# Side-chain choices for a minibinder against a BlaI/MecI/CopY regulator

The target was a BlaI/MecI/CopY family transcriptional regulator from Actinomycetes, or possibly one domain of it. The binding site lay on helices in the C-terminal half of its sequence, where hydrophobic side chains mixed with polar and charged ones.

Target sequence: MSRRRLGQLEAEVLAVLAGAGGFLSPQEICDRLDGEPAYTTINTILFRLLDKQMVERTKHGRAYTYRLTADESGLAAERMFGHLRLAHDPSAVLSQFVHGLSPHEEAALRALLEDPGGET

Starting three-helix minibinder: PGLIGALRVLSEQSPDFRDAIKFLLRYKAAGAAGGRVSPARIRRAKRDAERALAPLVAWLRRNQ

Predicted complex (target, then binder):
């Protein structure tokens, strides 16, 4: 393997984002890394982390900024919201998600959403 | 764990989402309890679902 280990730099990017606690631009990430990583390499890593759902981004002006995903549930919620927003039939998509729950998942969700106004 | 967590988080953020999930869970349970499903019952259930989920659709369309 003659190529640089992208996973090593990926871990360093995650550490920079963890230390920042907020959104950083690719340039700001580059500036906080040891060595001289190419800007294009940092963008490649950020796309990989975004695809892995380990970071999130938001548009700030004309550019994107990135931060660590807060937790797994928040990550999954952002993905679900995105799918629903873009769907031509959000009700059908949501019904599919609910239909796909296992019995244990269904019971857990019912417990979380419990409503005293039960069925008559 | 990710699917349940997502549904929980969105239900906490939006009462319209929460009500949609509660309706769908109730609907799923009714389907499992009943073995026979007539076309008339299917059409009625579809209409009820459209009414119950309209606020969710409005919420999704209100913001980007």
């Amino acid at each position: 393997m003659s190529r640089r280990r992208l996973g090593q730099l990926e871990a360093e990017v995650l550490a920079v984002l963890a230390g920042a606690g907020g959104f950083l631009s690719p340039q700001e990430i580059c500036d906080r890394l040891d060595g001289e990583p190419a800007y294009t390499t940092i963008n490649t890593i950020l796309f990989r982390l975004l695809d892995k759902q380990m970071v999130e981004r938001t548009k700030h002006g004309r550019a994107y900024t990135y931060r660590l995903t807060a937790d797994e549930s928040g990550l999954a919620a952002e993905r679900m919201f995105g799918h629903l927003r873009l769907a031509h039939d959000p009700s059908a998509v949501l019904s599919q998600f609910v239909h796909g729950l296992s019995p244990h998942e269904e019971a857990a969700l019912r417990a979380l959403l419990e409503d005293p106004g039960g069925e008559t | 764990p990710g699917l349940i967590g997502a549904l929980r988080v969105l239900s906490e953020q939006s009462p319209d989402f929460r009500d949609a999930i509660k309706f769908l869970l109730r609907y799923k349970a009714a389907g499992a309890a009943g073995g026979r499903v007539s076309p008339a019952r299917i059409r009625r259930a579809k209409r009820d679902a459209e009414r119950a989920l309209a606020p969710l659709v409005a919420w999704l369309r209100r913001n980007q």

None of these binders was made or tested, so all structures and binding effects are predictions. Each mutant was built on and compared with the template, meaning the best design up to that point. A mutation was carried forward only where stated.

## The surface around target Phe81 and Leu94

L56F, in binder helix 3, left predicted affinity about the same. Leu56 had only grazed target Leu94, whereas the phenylalanine lay against Phe81, Leu84 and Leu94. Binder Ala6 meanwhile lost touch with target Met80, and the broader packing brought no net benefit in this template.

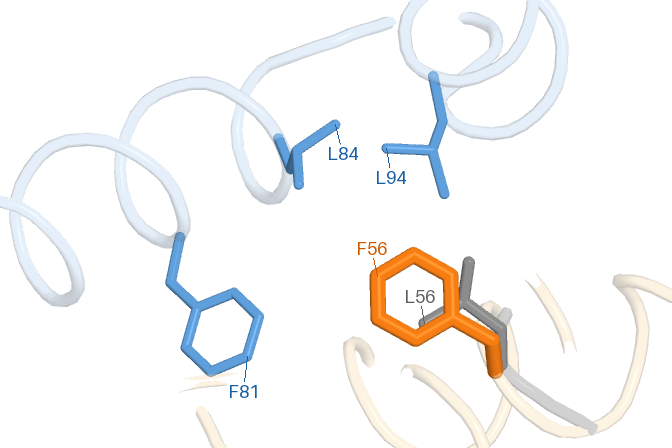
L56F is shown with the old side chain in gray, the new one in orange, and target Phe81, Leu84 and Leu94 in blue. In every panel, a dashed line is a polar contact in that particular model; the description keeps to bonds found in a majority of the models.

With L10W, in binder helix 1, predicted affinity decreased sharply. Leu10 had nestled among target Ala77, Met80 and Phe81, and the tryptophan mutant could not be placed reliably on the target. The rigid indole was probably too large for that space.

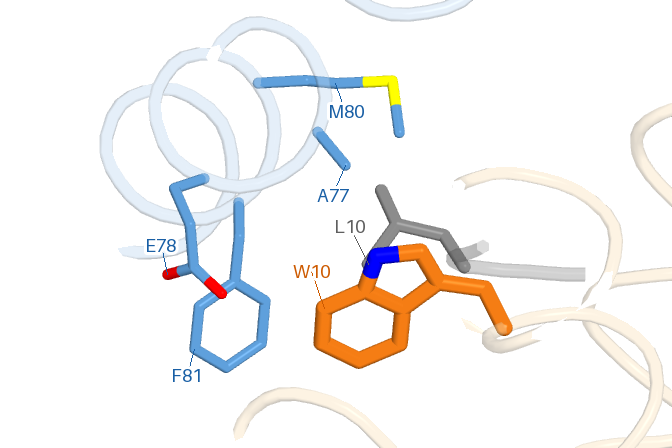
L10W is shown with target Ala77, Glu78, Met80 and Phe81.

I21L, in binder helix 2, came out ahead in the prediction and became the template. Ile21 had touched target Leu94, Leu109 and Leu113, while leucine kept only Leu94. The two side chains differ in where they branch, but the contacts did not explain the gain.

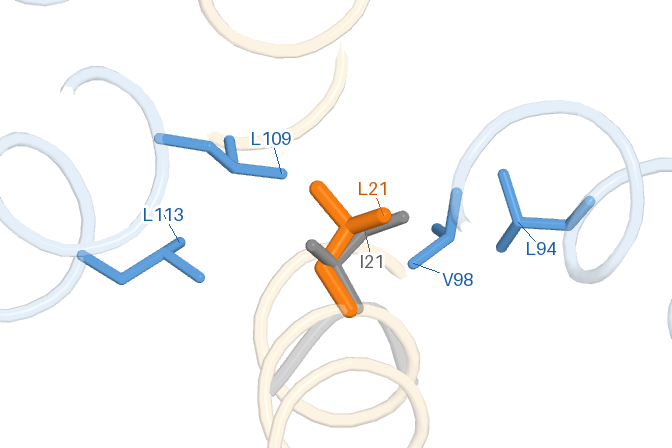
I21L is shown near target Leu94, Val98, Leu109 and Leu113, with the old binder laid onto the new pose.

## Helix 1 near target Ala18

G5D was predicted to be harmful. Binder Gly5 had made only glancing contact with target Ala18 and Ser73, and the aspartate settled against Ser73 and hydrogen-bonded to it. That bond may not have repaid the cost of stripping water from a charged group.

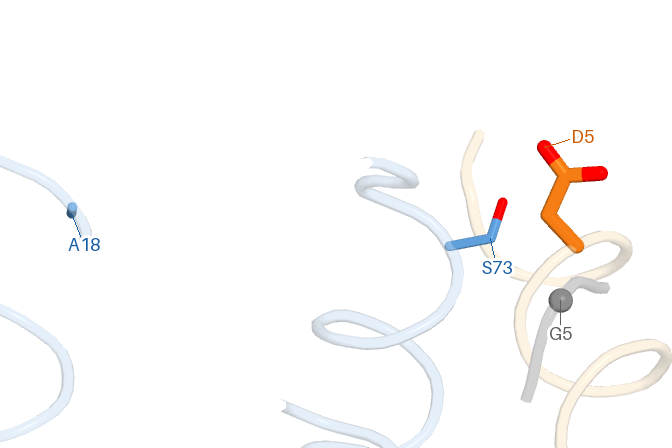
G5D is shown beside target Ala18 and Ser73.

R8I made no real difference to the modelled interaction. Binder Arg8 had hydrogen-bonded to the backbone of target Ala18 and rested against Gly21 and Leu112. Isoleucine retained only the Leu112 contact, which suggested that the hydrogen bond was dispensable.

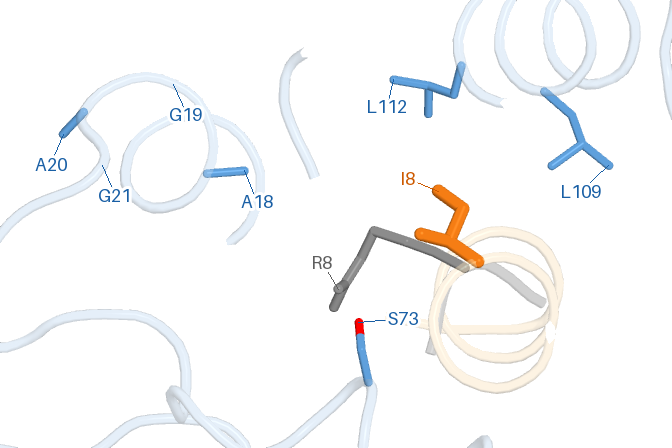
R8I is shown with nearby target residues, including Ala18, Gly21 and Leu112.

## The target stretch from Leu94 to Leu113

The modelled interaction got weaker with K28Y. Lys28, in binder helix 2, had formed a salt bridge with target Glu106 and hydrogen bonds to the backbone of Val98, His99 and Leu101. Tyrosine leaned on target Ser95, Val98 and His99 but made none of those bonds. A positive amine likely suited this cluster of oxygen atoms better than a neutral ring.

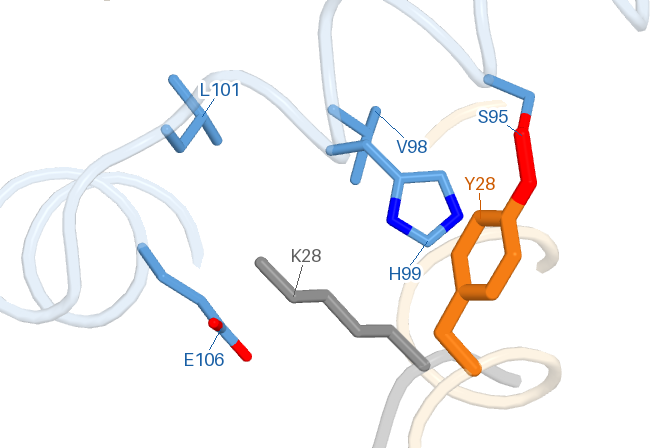
K28Y is shown with target Ser95, Val98, His99, Leu101 and Glu106.

L21V was predicted to be harmless, and the template kept its leucine. Valine added target Leu109 and Leu113 to the Leu94 contact, giving it the same partners as the original isoleucine. Since valine matched leucine and isoleucine did not, neither those contacts nor beta-branching alone explained the ranking.

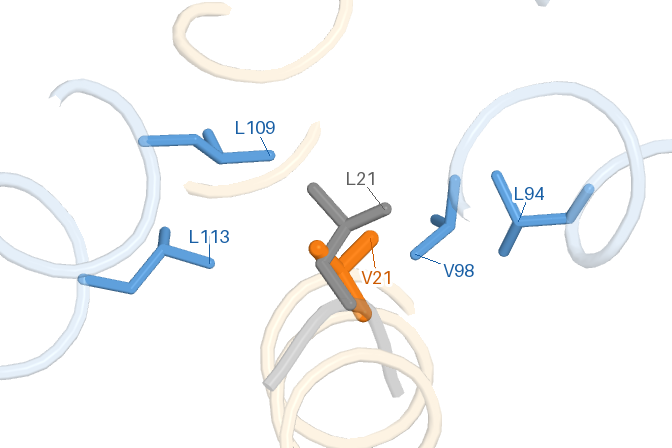
L21V is shown among target Leu94, Val98, Leu109 and Leu113.

L25Y was expected to reduce affinity. Leu25, in binder helix 2, had contacted target Val98, Glu106, Leu109 and Arg110, with a backbone hydrogen bond to Arg110. Tyrosine reached Leu113 but gave up Val98 and that bond. Binder Ala6, Leu7 and Leu21 also lost contacts, so the larger ring may have disturbed packing beyond its own site.

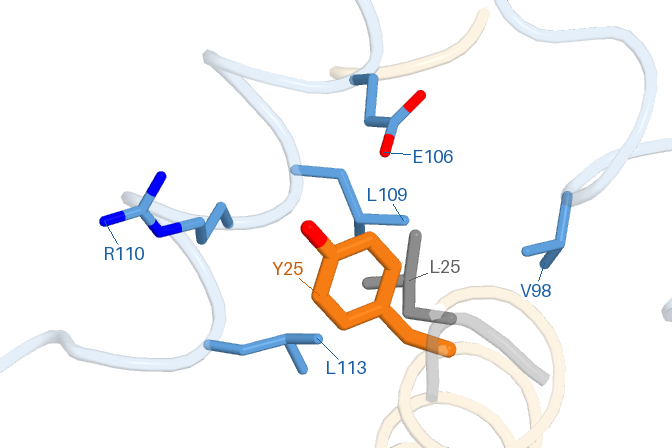
L25Y is shown with target Val98, Glu106, Leu109, Arg110 and Leu113.

Predicted affinity held steady with I4M, in binder helix 1. Ile4 had touched target Ala18 and Glu105, while methionine lay against Glu105, Ala108 and Leu109. Elsewhere, binder Leu7 gained target Phe97 and binder Leu3 lost target Leu101, so gains and losses perhaps cancelled.

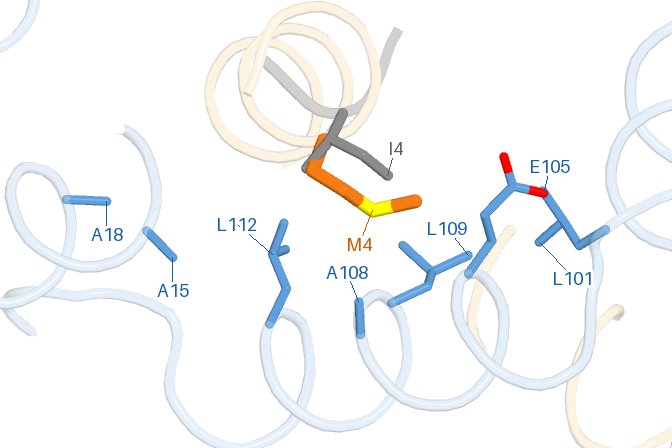
I4M is shown with target residues including Ala18, Glu105, Ala108 and Leu109.

## The target helices bearing Ser91 and Ala77

A20Y came out behind in the prediction. Ala20, in binder helix 2, had scarcely reached target Leu94, whereas tyrosine pressed against Ser91 and Leu94 and hydrogen-bonded to the Ser91 backbone. The binder shifted, and its first helix traded contacts with target Ser73, Ala76 and Leu101 for others. Making room for the ring apparently cost more than it returned.

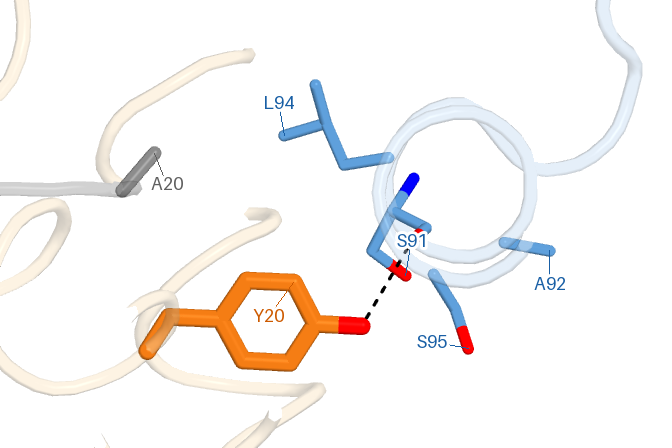
A20Y is shown near target Ser91, Ala92, Leu94 and Ser95, with the old binder laid onto the new pose.

A6W was predicted to be severely harmful. The methyl group of binder Ala6 had fitted against target Ala76, Ala77 and Met80, and with tryptophan no trustworthy binding arrangement emerged. The two helices probably approached too closely there to admit a large ring.

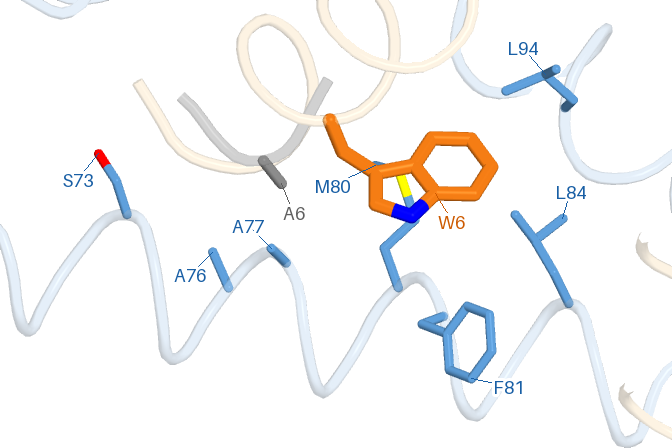
The A6W mutant is laid onto the earlier design's pose, near target residues including Ala76, Ala77 and Met80.

With A6I, the modelled interaction also got much weaker. Isoleucine is considerably smaller than tryptophan, yet it too left the binder without a dependable docking position. This supported the inference that the space against target Ala76, Ala77 and Met80 held little more than a methyl group.

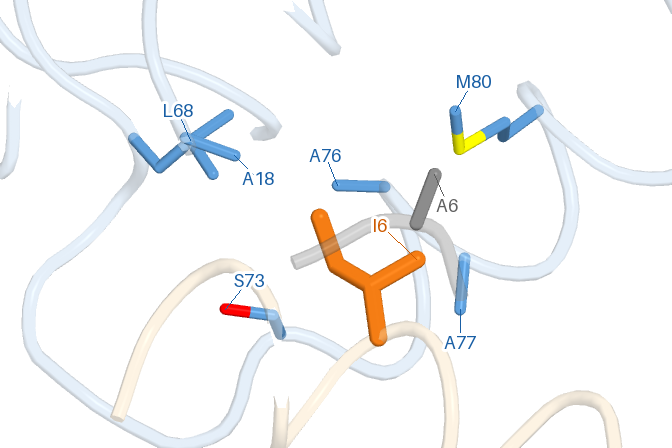
A6I is shown with target residues including Ser73, Ala76, Ala77 and Met80.

L10M was expected to enhance affinity greatly, and L10M/I21L became the template. Methionine touched the same target residues as leucine: Ala77, Met80 and Phe81. Binder Leu7, Phe17 and Leu21 gained contacts with target Phe97, Phe81 and Leu109, respectively, while binder Leu3 and Ala6 lost some. A flexible, unbranched chain may have let the helices settle in a way that branched leucine and bulky tryptophan could not.

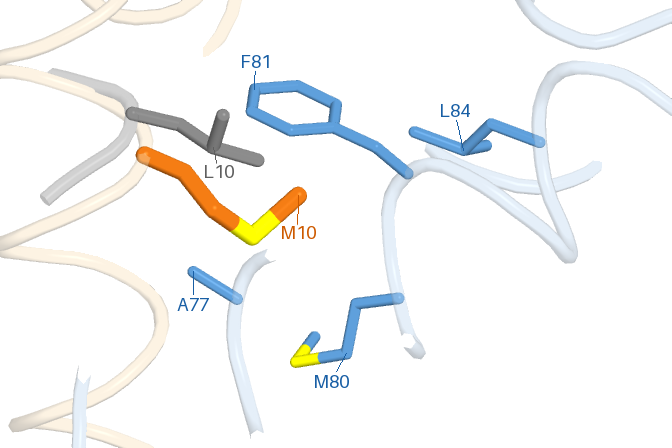
L10M is shown against target Ala77, Met80, Phe81 and Leu84.

## The binder's N-terminus and third helix

Predicted affinity decreased with G2F. Gly2, in the binder's opening loop, had no consistent partner, and phenylalanine came to rest on target Glu72. An acidic side chain offers a hydrophobic ring little shelter, and losing glycine's flexibility may also have mattered.

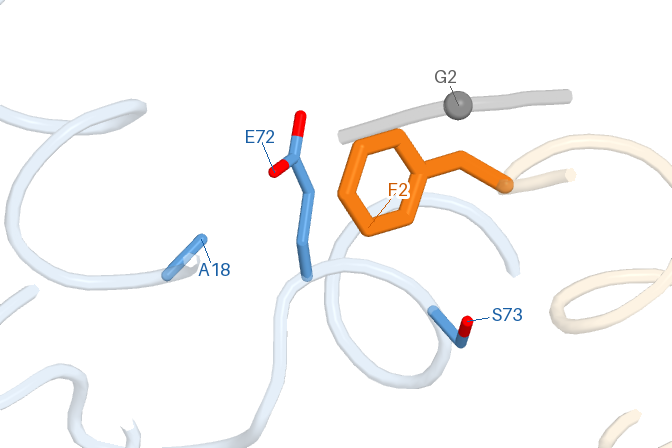
G2F is shown with target Ala18, Glu72 and Ser73.

L56F, tried on the L10M/I21L template, was predicted to be helpful and was carried forward. As before, a marginal leucine contact with target Leu94 gave way to aromatic packing against Phe81, Leu84 and Leu94. Binder Met10 shared target Phe81 with the ring and might have improved its fit. However, positions 10 and 21 had both changed since the earlier attempt, so neither could be credited alone.

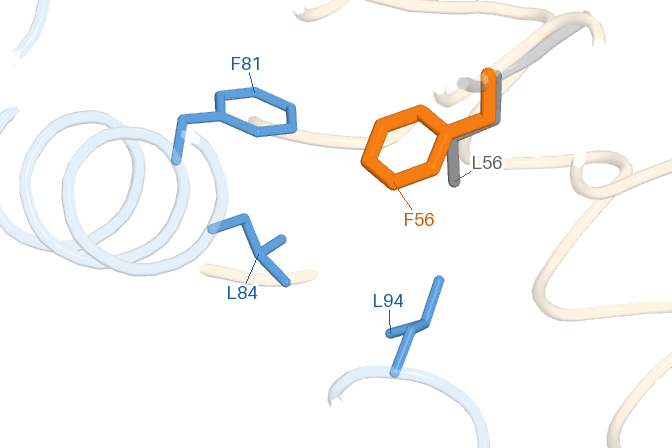
L56F is shown with target Phe81, Leu84 and Leu94, with the old binder laid onto the new pose.

P1S came out level in the prediction. Binder Pro1 had rested on target Glu72 and Ser73, while serine made no lasting contact. That packing at the tip of the chain seemed to contribute little.

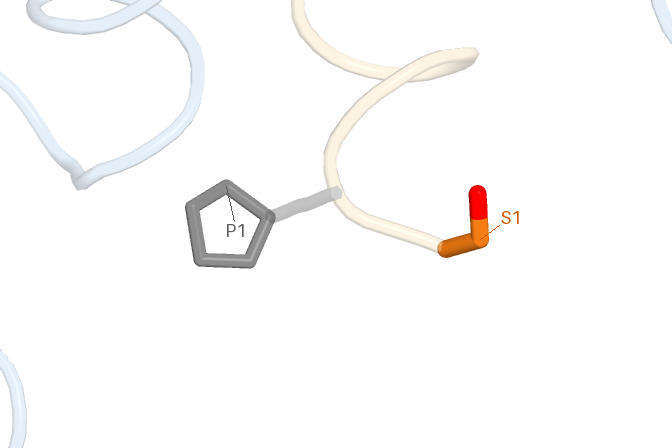
P1S is shown with the old binder laid onto the new pose and no target residue close enough to draw.

## The edges of the interface

G31Q, in binder helix 2, was predicted to be harmless. Glycine had no regular contact with the target, and glutamine merely brushed target His99, which binder Tyr27 stopped touching. The position was probably too peripheral to matter much.

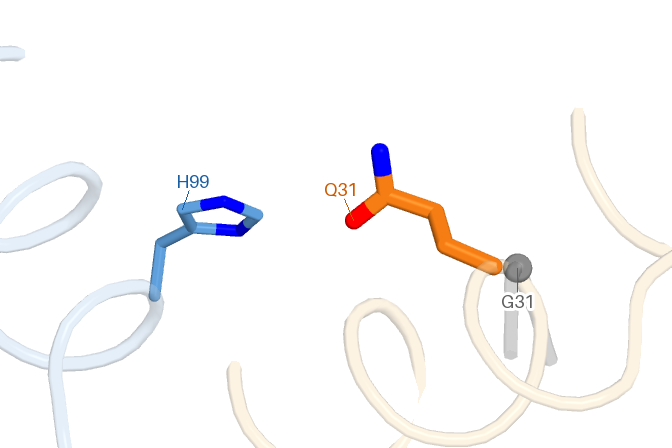
G31Q is shown beside target His99.

R26E left the modelled interaction essentially unchanged. Neither arginine nor glutamate engaged the target steadily from this spot on binder helix 2, which likely explained why a full charge reversal was tolerated.

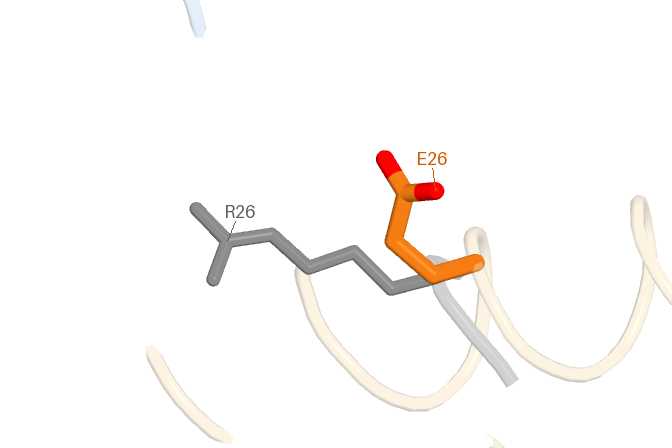
R26E is shown with no target residue near enough to draw.

R8Y was expected to reduce affinity. In this template, binder Arg8 simply lay against target Leu112, and tyrosine did the same, while neighboring binder Val9 lost target Gly74. The contacts offered no clear cause. Given the earlier tolerance of isoleucine, the site may have preferred an aliphatic chain to a ring.

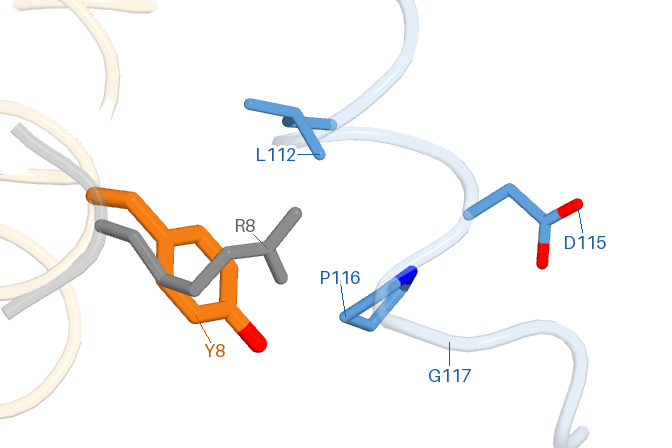
R8Y is shown with target Leu112, Asp115, Pro116 and Gly117.

## The whole interface

The best design overall was L10M/I21L/L56F, which came out far ahead of the start in the prediction and had a confidently modelled interface.

Final sequence: PGLIGALRVMSEQSPDFRDALKFLLRYKAAGAAGGRVSPARIRRAKRDAERALAPFVAWLRRNQ

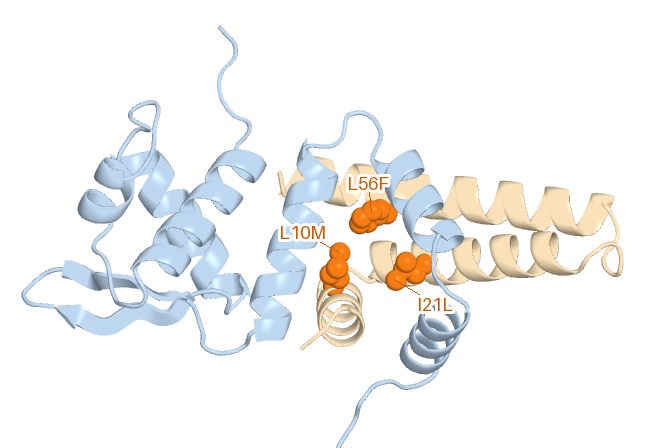
The final complex is shown with the target in pale blue, the binder in pale orange, and the side chains changed by L10M/I21L/L56F as orange spheres.

The predictions favored a closely fitted hydrophobic face drawn from all three binder helices. Around target Phe81, that meant flexible methionine at binder position 10 and, in the L10M/I21L background, phenylalanine at 56, with binder Phe17 and Trp59 alongside. Leucine or valine suited position 21, and leucine beat tyrosine at 25. Binder Leu3, Leu7, Leu24, Leu53 and Leu60 also lined the interface but were never varied. The favored polar anchor was binder Lys28, which paired with target Glu106 and the nearby backbone.

The predictions disfavored enlarging binder Ala6, putting tryptophan at 10, adding aspartate at 5, or introducing the aromatic rings tried at 2, 8, 20, 25 and 28. Positions 1, 4, 26 and 31 tolerated the substitutions tried. Added contacts alone were a poor guide, and predicted affinity seemed to depend more on matching each side chain's size and shape to the space the target offered.